How does a small protein hold on to a mostly helical surface where greasy side chains sit among acids, bases and amides? Covering the nonpolar groups releases water, but any polar group covered along with them needs a new partner. That was the problem posed by our target, a UspA domain-containing protein from unclassified Candidatus Altiarchaeales.

The target sequence, which may be one domain of the protein, was: MAINTIICATKGSKGCKIAEDKAIEIAKENNSKLIFLYVIDTKFMEKARGGGGWAKDDAVSGLKNIGGVIIDIAKEKAIEMGMSPDDVLTEERNGDIASQIKNSAEEHNADLVVIGHPESDAGFLERHLISKEGTESFVKRLKEKIGCEVMIV

We began with this 80-residue minibinder: PSSSEIYALFFLAMQIAEDAENKNDDPNSPKNILLRELADDFSDLFARFKKEEEEDEGGGGSEEILEKIKKLLRIFIKAI

Every structure and binding outcome here came from computation, and none was measured. The binder had three helices and met the target with the first and third. Helix 1 lay against the target's W54, the stretch from D58 to I66, and the region around F124. Helix 3 covered the target's N65 to E76 and reached its K17. A script chose the substitutions, all in the binder, and each variant was built on the best design so far, which I will call the current lead.

## Variant 1: K70→D

We start in helix 3, where K70 hydrogen-bonded to the target's N65 and rested against its V69. K70→D was expected to lower affinity, and the starting design remained the current lead. No reliable bound structure emerged, so we can only infer that aspartate, short and oppositely charged, was a poor stand-in for lysine's long arm.

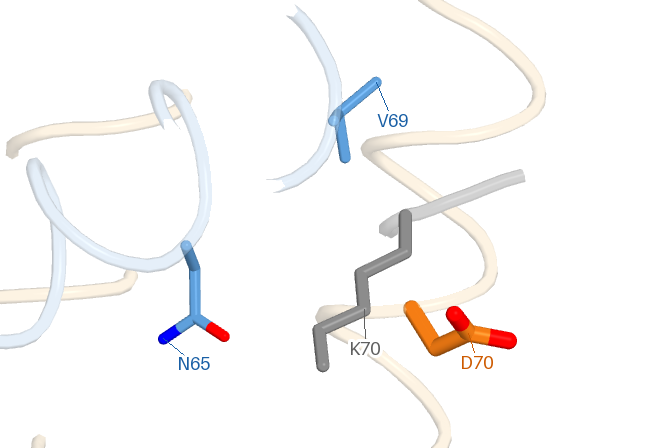
K70→D overlaid on the earlier pose near target N65 and V69, with the old side chain gray, the new one orange and target residues blue. Throughout, dashed lines are the polar contacts of just the one model drawn; the text follows the consensus of the predictions, so the two can differ.

## Variant 2: L73→A

One turn along, the binder's L73 sat against the target's I66 and V69. With L73→A in place, predicted binding fell, and the substitution was dropped. The binder's placement was uncertain, but a lone methyl group probably left bare some nonpolar surface that leucine had covered.

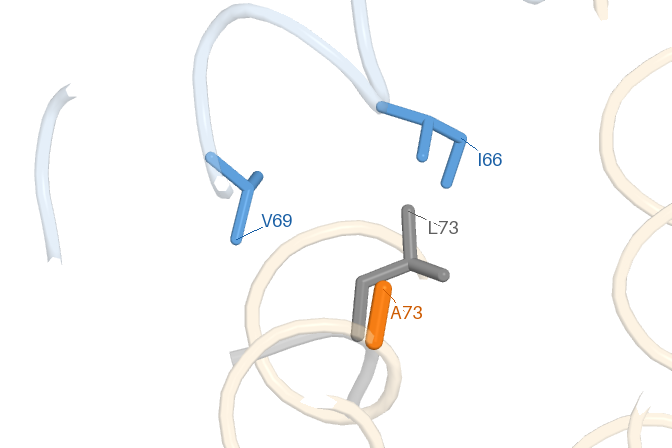
L73→A beside target I66 and V69.

## Variant 3: L72→S

Its neighbor in the binder, L72, had no consistent contact with the target. Predicted affinity after L72→S stood above that of the current lead, and this variant took over.

The serine made no consistent contact either. Elsewhere, the binder's Y7 settled against target W54, while its E5 lost a hydrogen bond to target S61 and its K70 let go of target N65. The effect may have come through the way the binder's helices sat together, but the contacts did not explain it.

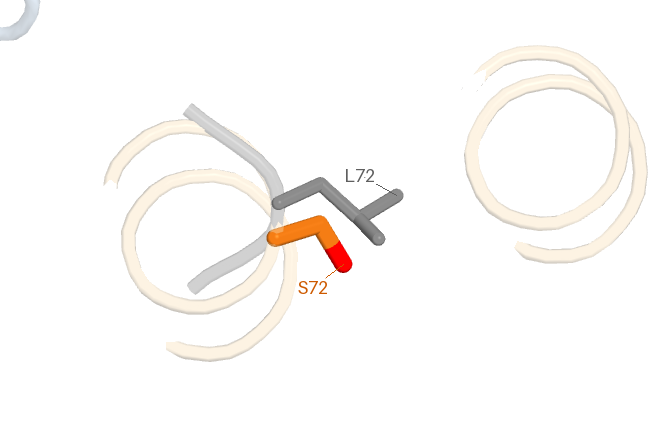
L72→S, with no target residue near enough to draw.

## Variant 4: L9→I and Q15→I

In helix 1, L9 lay across the target's G62, N65 and I66, and Q15 had started out against the target's F124. The modelled grip of the variant carrying L9→I and Q15→I loosened, so neither was kept. There was no dependable pose to inspect. Isoleucine branches right beside the backbone and suits a helix less well than leucine, which may have mattered, but either substitution could have been responsible.

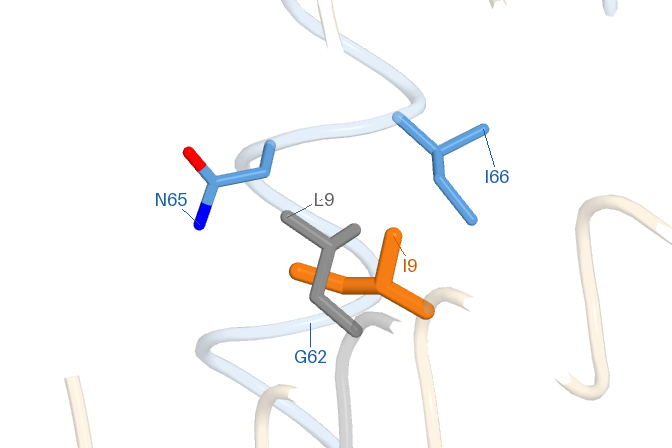
L9→I beside target G62, N65 and I66.

## Variant 5: E52→V

Over in helix 2, the binder's E52 made no lasting contact with the target. E52→V was expected to lower affinity sharply and was set aside. The complex could not be modelled with confidence, and the contacts offered no reason. Perhaps valine, which forms helices less readily than glutamate, unsettled the binder's own fold.

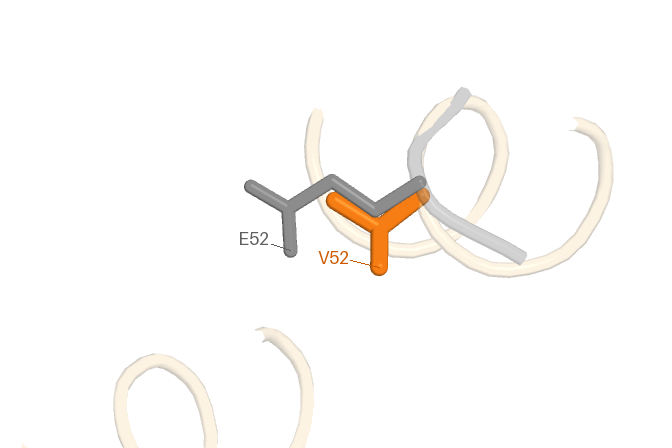
E52→V overlaid on the earlier pose, with no target residue close enough to show.

## Variant 6: E5→Q, L12→M and I16→M

Now consider three positions along helix 1. E5 touched the target's S61 and D58, putting two negative charges close together. L12 met the target's G62, L63 and I66, and I16 met its I66, F124 and L125. With E5→Q, L12→M and I16→M in place, predicted binding rose, and all three entered the current lead.

Q5 kept the same neighbors without the charge repulsion. M12 held leucine's contacts and also reached the target's M45, A59 and F124, while M16 kept isoleucine's partners. The binder did give up the salt bridge from D19 to target R127, and the contact from L73 to target I66. Both the neutral amide and methionine's flexible reach were plausible contributors, though they were not tested separately.

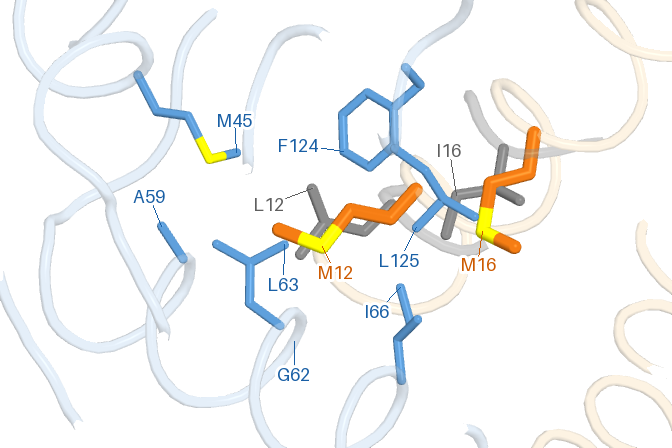
L12→M and I16→M among target M45, A59, G62, L63, I66, F124 and L125.

## Variant 7: F10→L

The binder's F10 was also in helix 1 but did not regularly touch the target. Predicted affinity after F10→L stood above that of the current lead, and the leucine was carried forward. It too stayed out of the interface. In helix 3, however, K70 regained its hydrogen bond and packing with target N65, while I77 lost a contact with target V69. A small rearrangement within the binder may have reseated that helix.

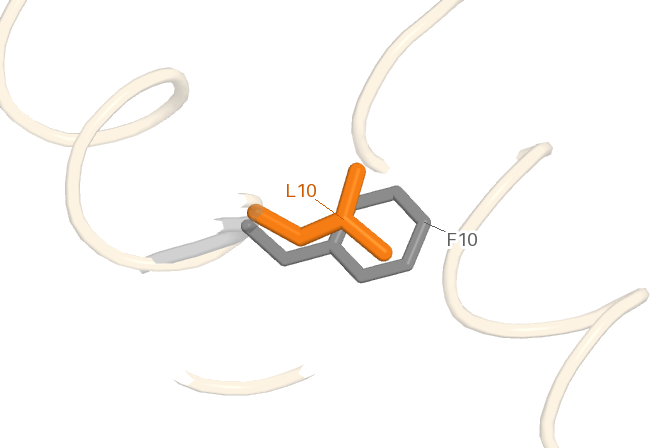
F10→L, with no target residue within drawing range.

## Variant 8: L9→Q and L73→M

Here we return to two binder leucines, L9 over the target's G62, N65 and I66, and L73 against its V69. The computed grip of the variant with L9→Q and L73→M loosened greatly, and both leucines stayed. No trustworthy pose was found. An amide pressed onto target I66 would be costly to strip of water, though the methionine may have shared the blame.

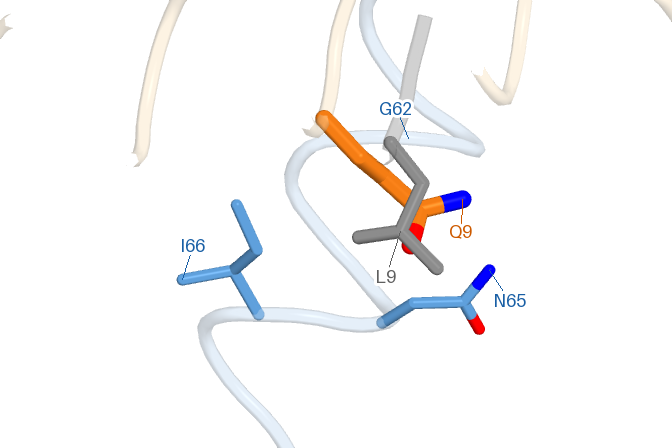
L9→Q next to target G62, N65 and I66.

## Variant 9: S4→N, A8→I and L9→F

Near the start of helix 1, S4 hydrogen-bonded to target D58, A8 nestled against target W54 and D58, and L9 covered target G62, N65 and I66. Together, S4→N, A8→I and L9→F were expected to lower affinity, and none was adopted.

N4 only brushed D58, I8 kept alanine's partners, and F9 lost G62. The binder's Q5 picked up a hydrogen bond to target D58, but its K70 lost the one to target N65. Three larger side chains may have been too much where the helices approached closely.

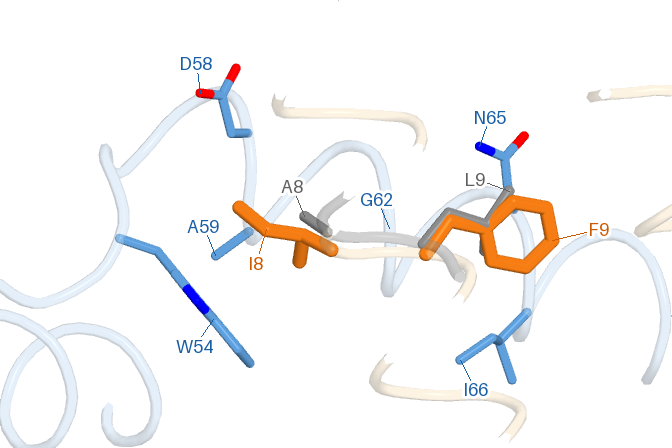
L9→F and A8→I against target W54, D58, A59, G62, N65 and I66.

## Variant 10: M12→G, M16→D and L66→E

The binder's M12 spanned the target's W54, A59, G62, L63, I66 and F124. Its M16 touched target I66 and L125, and its L66 only grazed target N65. With M12→G, M16→D and L66→E in place, predicted binding fell steeply, and the current lead was unchanged. The binder had no well-defined placement. Most likely, removing one large side chain and putting a charge in place of another spoiled the nonpolar center of the interface, although the share of each substitution was unknown.

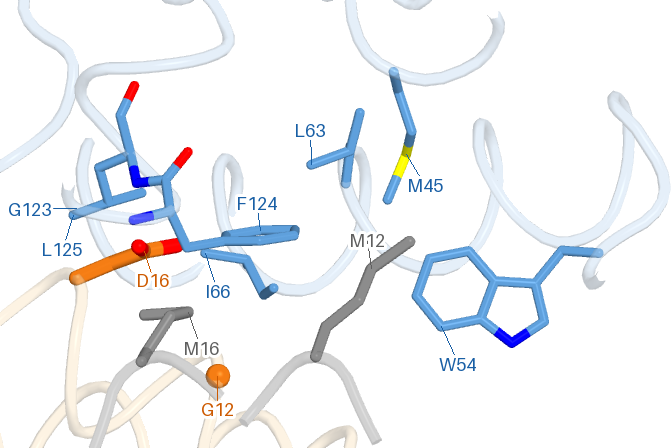
M12→G and M16→D overlaid on the earlier pose, near target M45, W54, L63, I66, F124 and L125.

## Variant 11: F11→E and Q15→G

The binder's F11 leaned on the target's W54, and its Q15 by now scarcely reached target F124. Predicted affinity after F11→E and Q15→G stood above that of the current lead, so both were retained.

E11 still lay against W54 and now hydrogen-bonded to it as well. Remember that tryptophan carries an NH on its ring, so it can welcome a polar partner. G15 remained marginal to F124, while the binder's M12 gained target L125. The new bond may have helped, as may the room left by glycine.

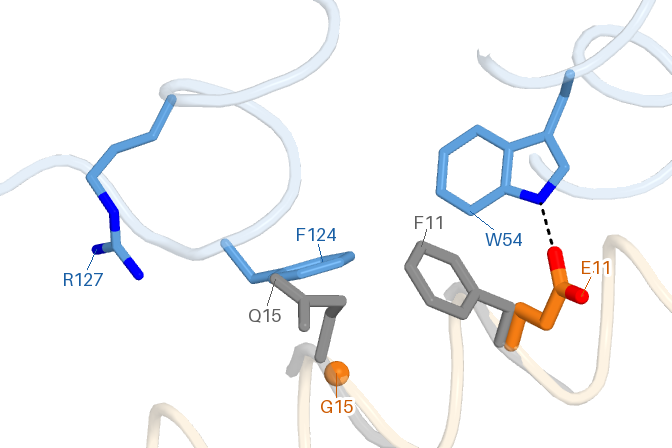
F11→E and Q15→G with target W54, F124 and R127.

## Variant 12: K78→E

At the end of helix 3, K78 lay against target I73 and made a backbone hydrogen bond with target K17. The modelled grip of the K78→E variant loosened markedly, and lysine was kept.

The pose shifted, and E78 had no stable contact. The binder's K70 also stopped packing against target N65, and its R74 against target V69. You might have expected an acid to suit the target's K17, but the original bond involved the backbone. Lysine's length and charge apparently helped seat this end of the helix.

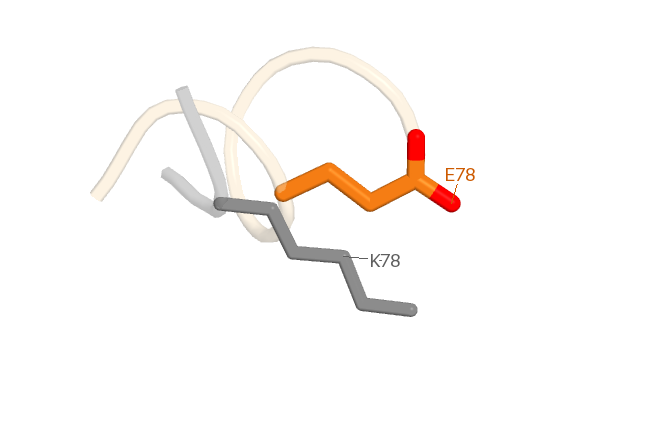
K78→E, with the earlier binder overlaid on the variant's pose and no target residue near enough to draw.

## Variant 13: S4→A, M12→V and L66→M

In the current lead, S4 hydrogen-bonded to target D58, M12 reached target W54, A59, G62, I66 and L125, and L66 skimmed target N65. The combination of S4→A, M12→V and L66→M was expected to lower affinity substantially and was discarded.

A4 touched D58 but had no hydroxyl to offer it. V12 met target W54, L63, I66 and F124 while losing A59, G62 and L125, and the binder's M66 settled onto target N65. The missing hydrogen bond and valine's shorter reach were both reasonable suspects.

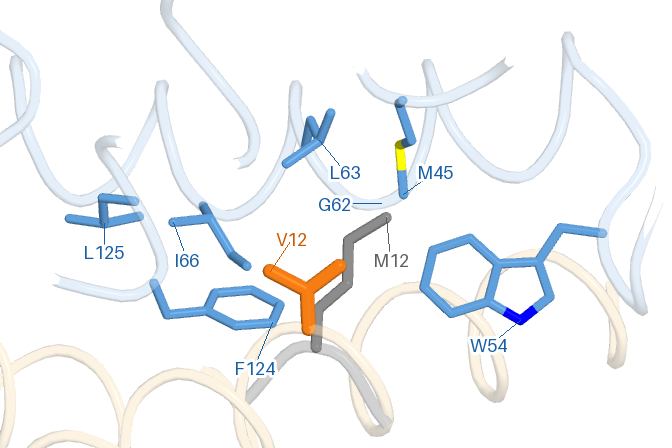
M12→V among target M45, W54, G62, L63, I66, F124 and L125.

## Variant 14: A8→T

The binder's A8 was tucked against target W54 and D58. With A8→T in place, predicted binding stayed about level, and the current lead kept its alanine. Threonine touched the same two residues, suggesting that there was room for a little more bulk but no particular reward for it.

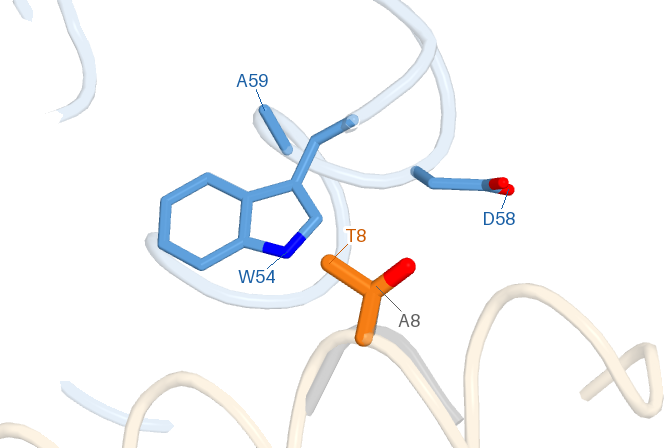
A8→T beside target W54, D58 and A59.

## Variant 15: E11→Y and L73→I

The binder's E11 both touched and hydrogen-bonded to target W54, while its L73 was again covering target I66 and V69. Predicted affinity after E11→Y and L73→I stood below that of the current lead, and neither went forward.

Y11 contacted target W54 and F124 but made no hydrogen bond. The binder's I73 retained only target V69, and its K70 stopped packing against target N65. The added aromatic contact seemingly could not offset these losses.

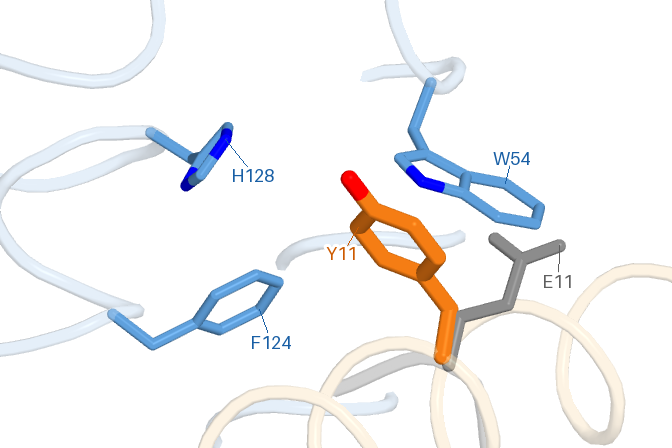
E11→Y with target W54, F124 and H128.

## Variant 16: M16→L and K78→M

The binder's M16 rested on target I66, F124 and L125, and its K78 engaged target K17 and I73. The computed grip of the variant with M16→L and K78→M loosened, so the pair was rejected.

L16 kept all of methionine's partners. M78 still touched target I73, but the backbone bond with target K17 was gone, as were the contacts from binder M12 to target L125 and binder R74 to target V69. The resemblance to K78→E pointed toward the loss of lysine, without clearing the leucine.

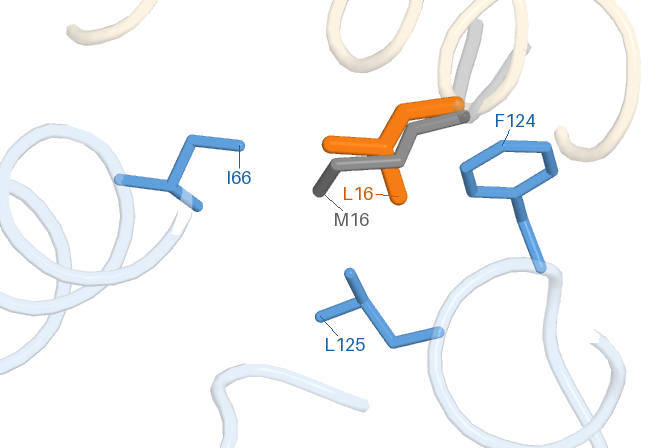
M16→L against target I66, F124 and L125.

## Variant 17: E11→D, D19→Q and I80→V

E11 had its hydrogen bond to target W54. D19 touched target F124 and had regained its salt bridge with target R127, and the binder's terminal I80 lightly brushed target G12, K14 and K17. E11→D, D19→Q and I80→V together were expected to lower affinity and were left behind.

D11 preserved the hydrogen bond, and V80 remained peripheral. Q19 kept F124 but, being neutral, could not form the salt bridge. That was a plausible cost, though binder M12 also lost target L125, and binder K70 its packing against target N65.

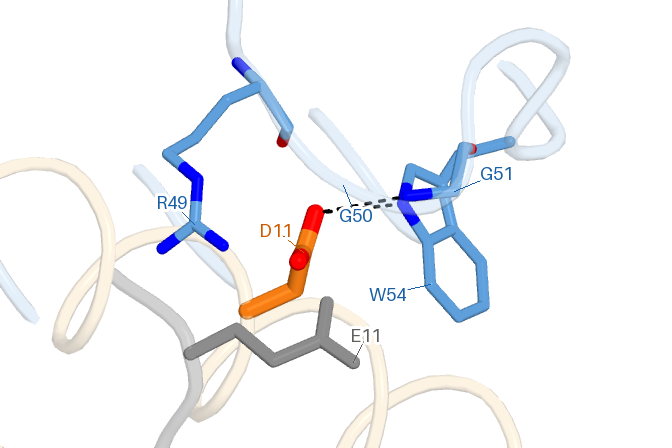
E11→D near target R49, G50, G51 and W54.

## Variant 18: I77→Q

The binder's I77 fitted against the target's I70 and I73 and made a backbone hydrogen bond with target K17. With I77→Q in place, predicted binding fell sharply, and isoleucine stayed. No credible pose came back. The likely reason was that two target isoleucines offered an amide nothing to replace the water it would shed.

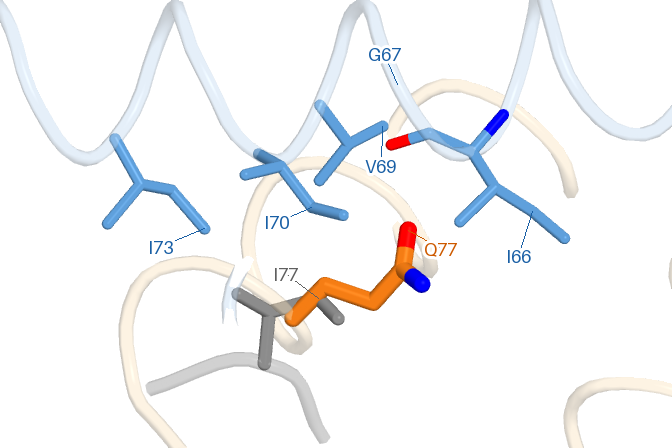
I77→Q overlaid on the earlier pose, by target I66, G67, V69, I70 and I73.

## Variant 19: A8→G, M12→I and K70→R

The binder's A8 touched target W54 and D58, its M12 stretched from target W54 to L125, and its K70 held target N65 and V69. Predicted affinity after A8→G, M12→I and K70→R stood far below that of the current lead, and none was kept.

G8 hardly met W54, and I12 reached only target G62, L63 and I66. R70 hydrogen-bonded to the backbone and side chain of N65 but left V69, and binder E11 lost its bond to target W54. Helix 1 had apparently lost much of its hold around the tryptophan, though no one substitution could be singled out.

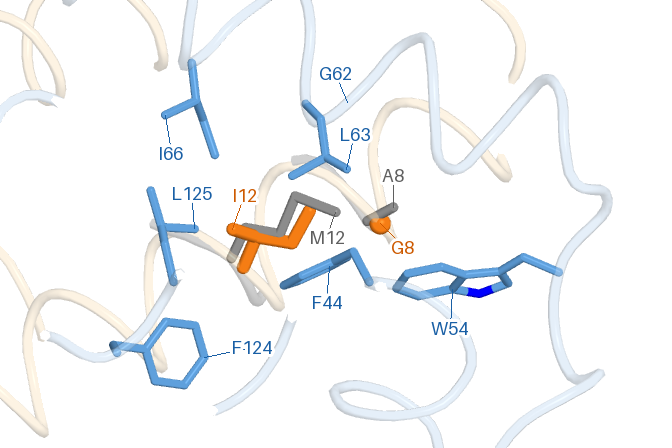
M12→I and A8→G among target F44, W54, G62, L63, I66, F124 and L125.

## Where the search ended

The best design overall was variant 11, which carried E5→Q, F10→L, F11→E, L12→M, Q15→G, I16→M and L72→S. It was predicted to bind far better than the starting design, with a confidently modelled interface.

Its sequence was: PSSSQIYALLEMAMGMAEDAENKNDDPNSPKNILLRELADDFSDLFARFKKEEEEDEGGGGSEEILEKIKKSLRIFIKAI

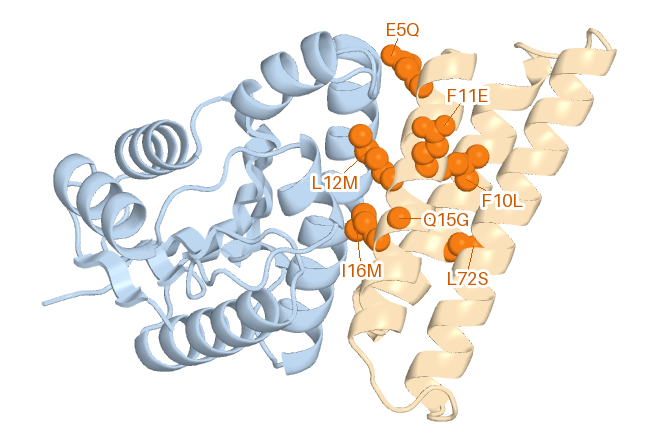
The whole final complex, with the target pale blue, the binder pale orange and the side chains that differ from the start as orange spheres.

So what did this target want from a binder? At the center, the predictions favored nonpolar side chains of the right shape. On helix 1, these were leucine at 9 over target G62 and I66, and flexible methionines at 12 and 16 reaching toward target F124 and L125. On helix 3, they were leucine at 73 and isoleucine at 77, covering target I66, V69, I70 and I73. Alanine or threonine sufficed at binder position 8.

Around that center, the predictions favored matched polar groups: serine at 4 and neutral glutamine at 5 beside target D58, glutamate at 11 for target W54, aspartate at 19 for target R127, and lysines at 70 and 78 by target N65 and K17. The binder's K23 and R74, never varied, added salt bridges to target D121 and E76. Many of these preferences came from combined substitutions, so they applied more firmly to the set than to any one member.

The predictions argued against shrinking the central side chains or making them polar, against valine or isoleucine at 12, and against acids at 70 or 78. They also warned against ignoring the rest of the binder, since leucine at 10 and serine at 72 were favored, and valine at 52 strongly disfavored, at positions that had no consistent contact with the target.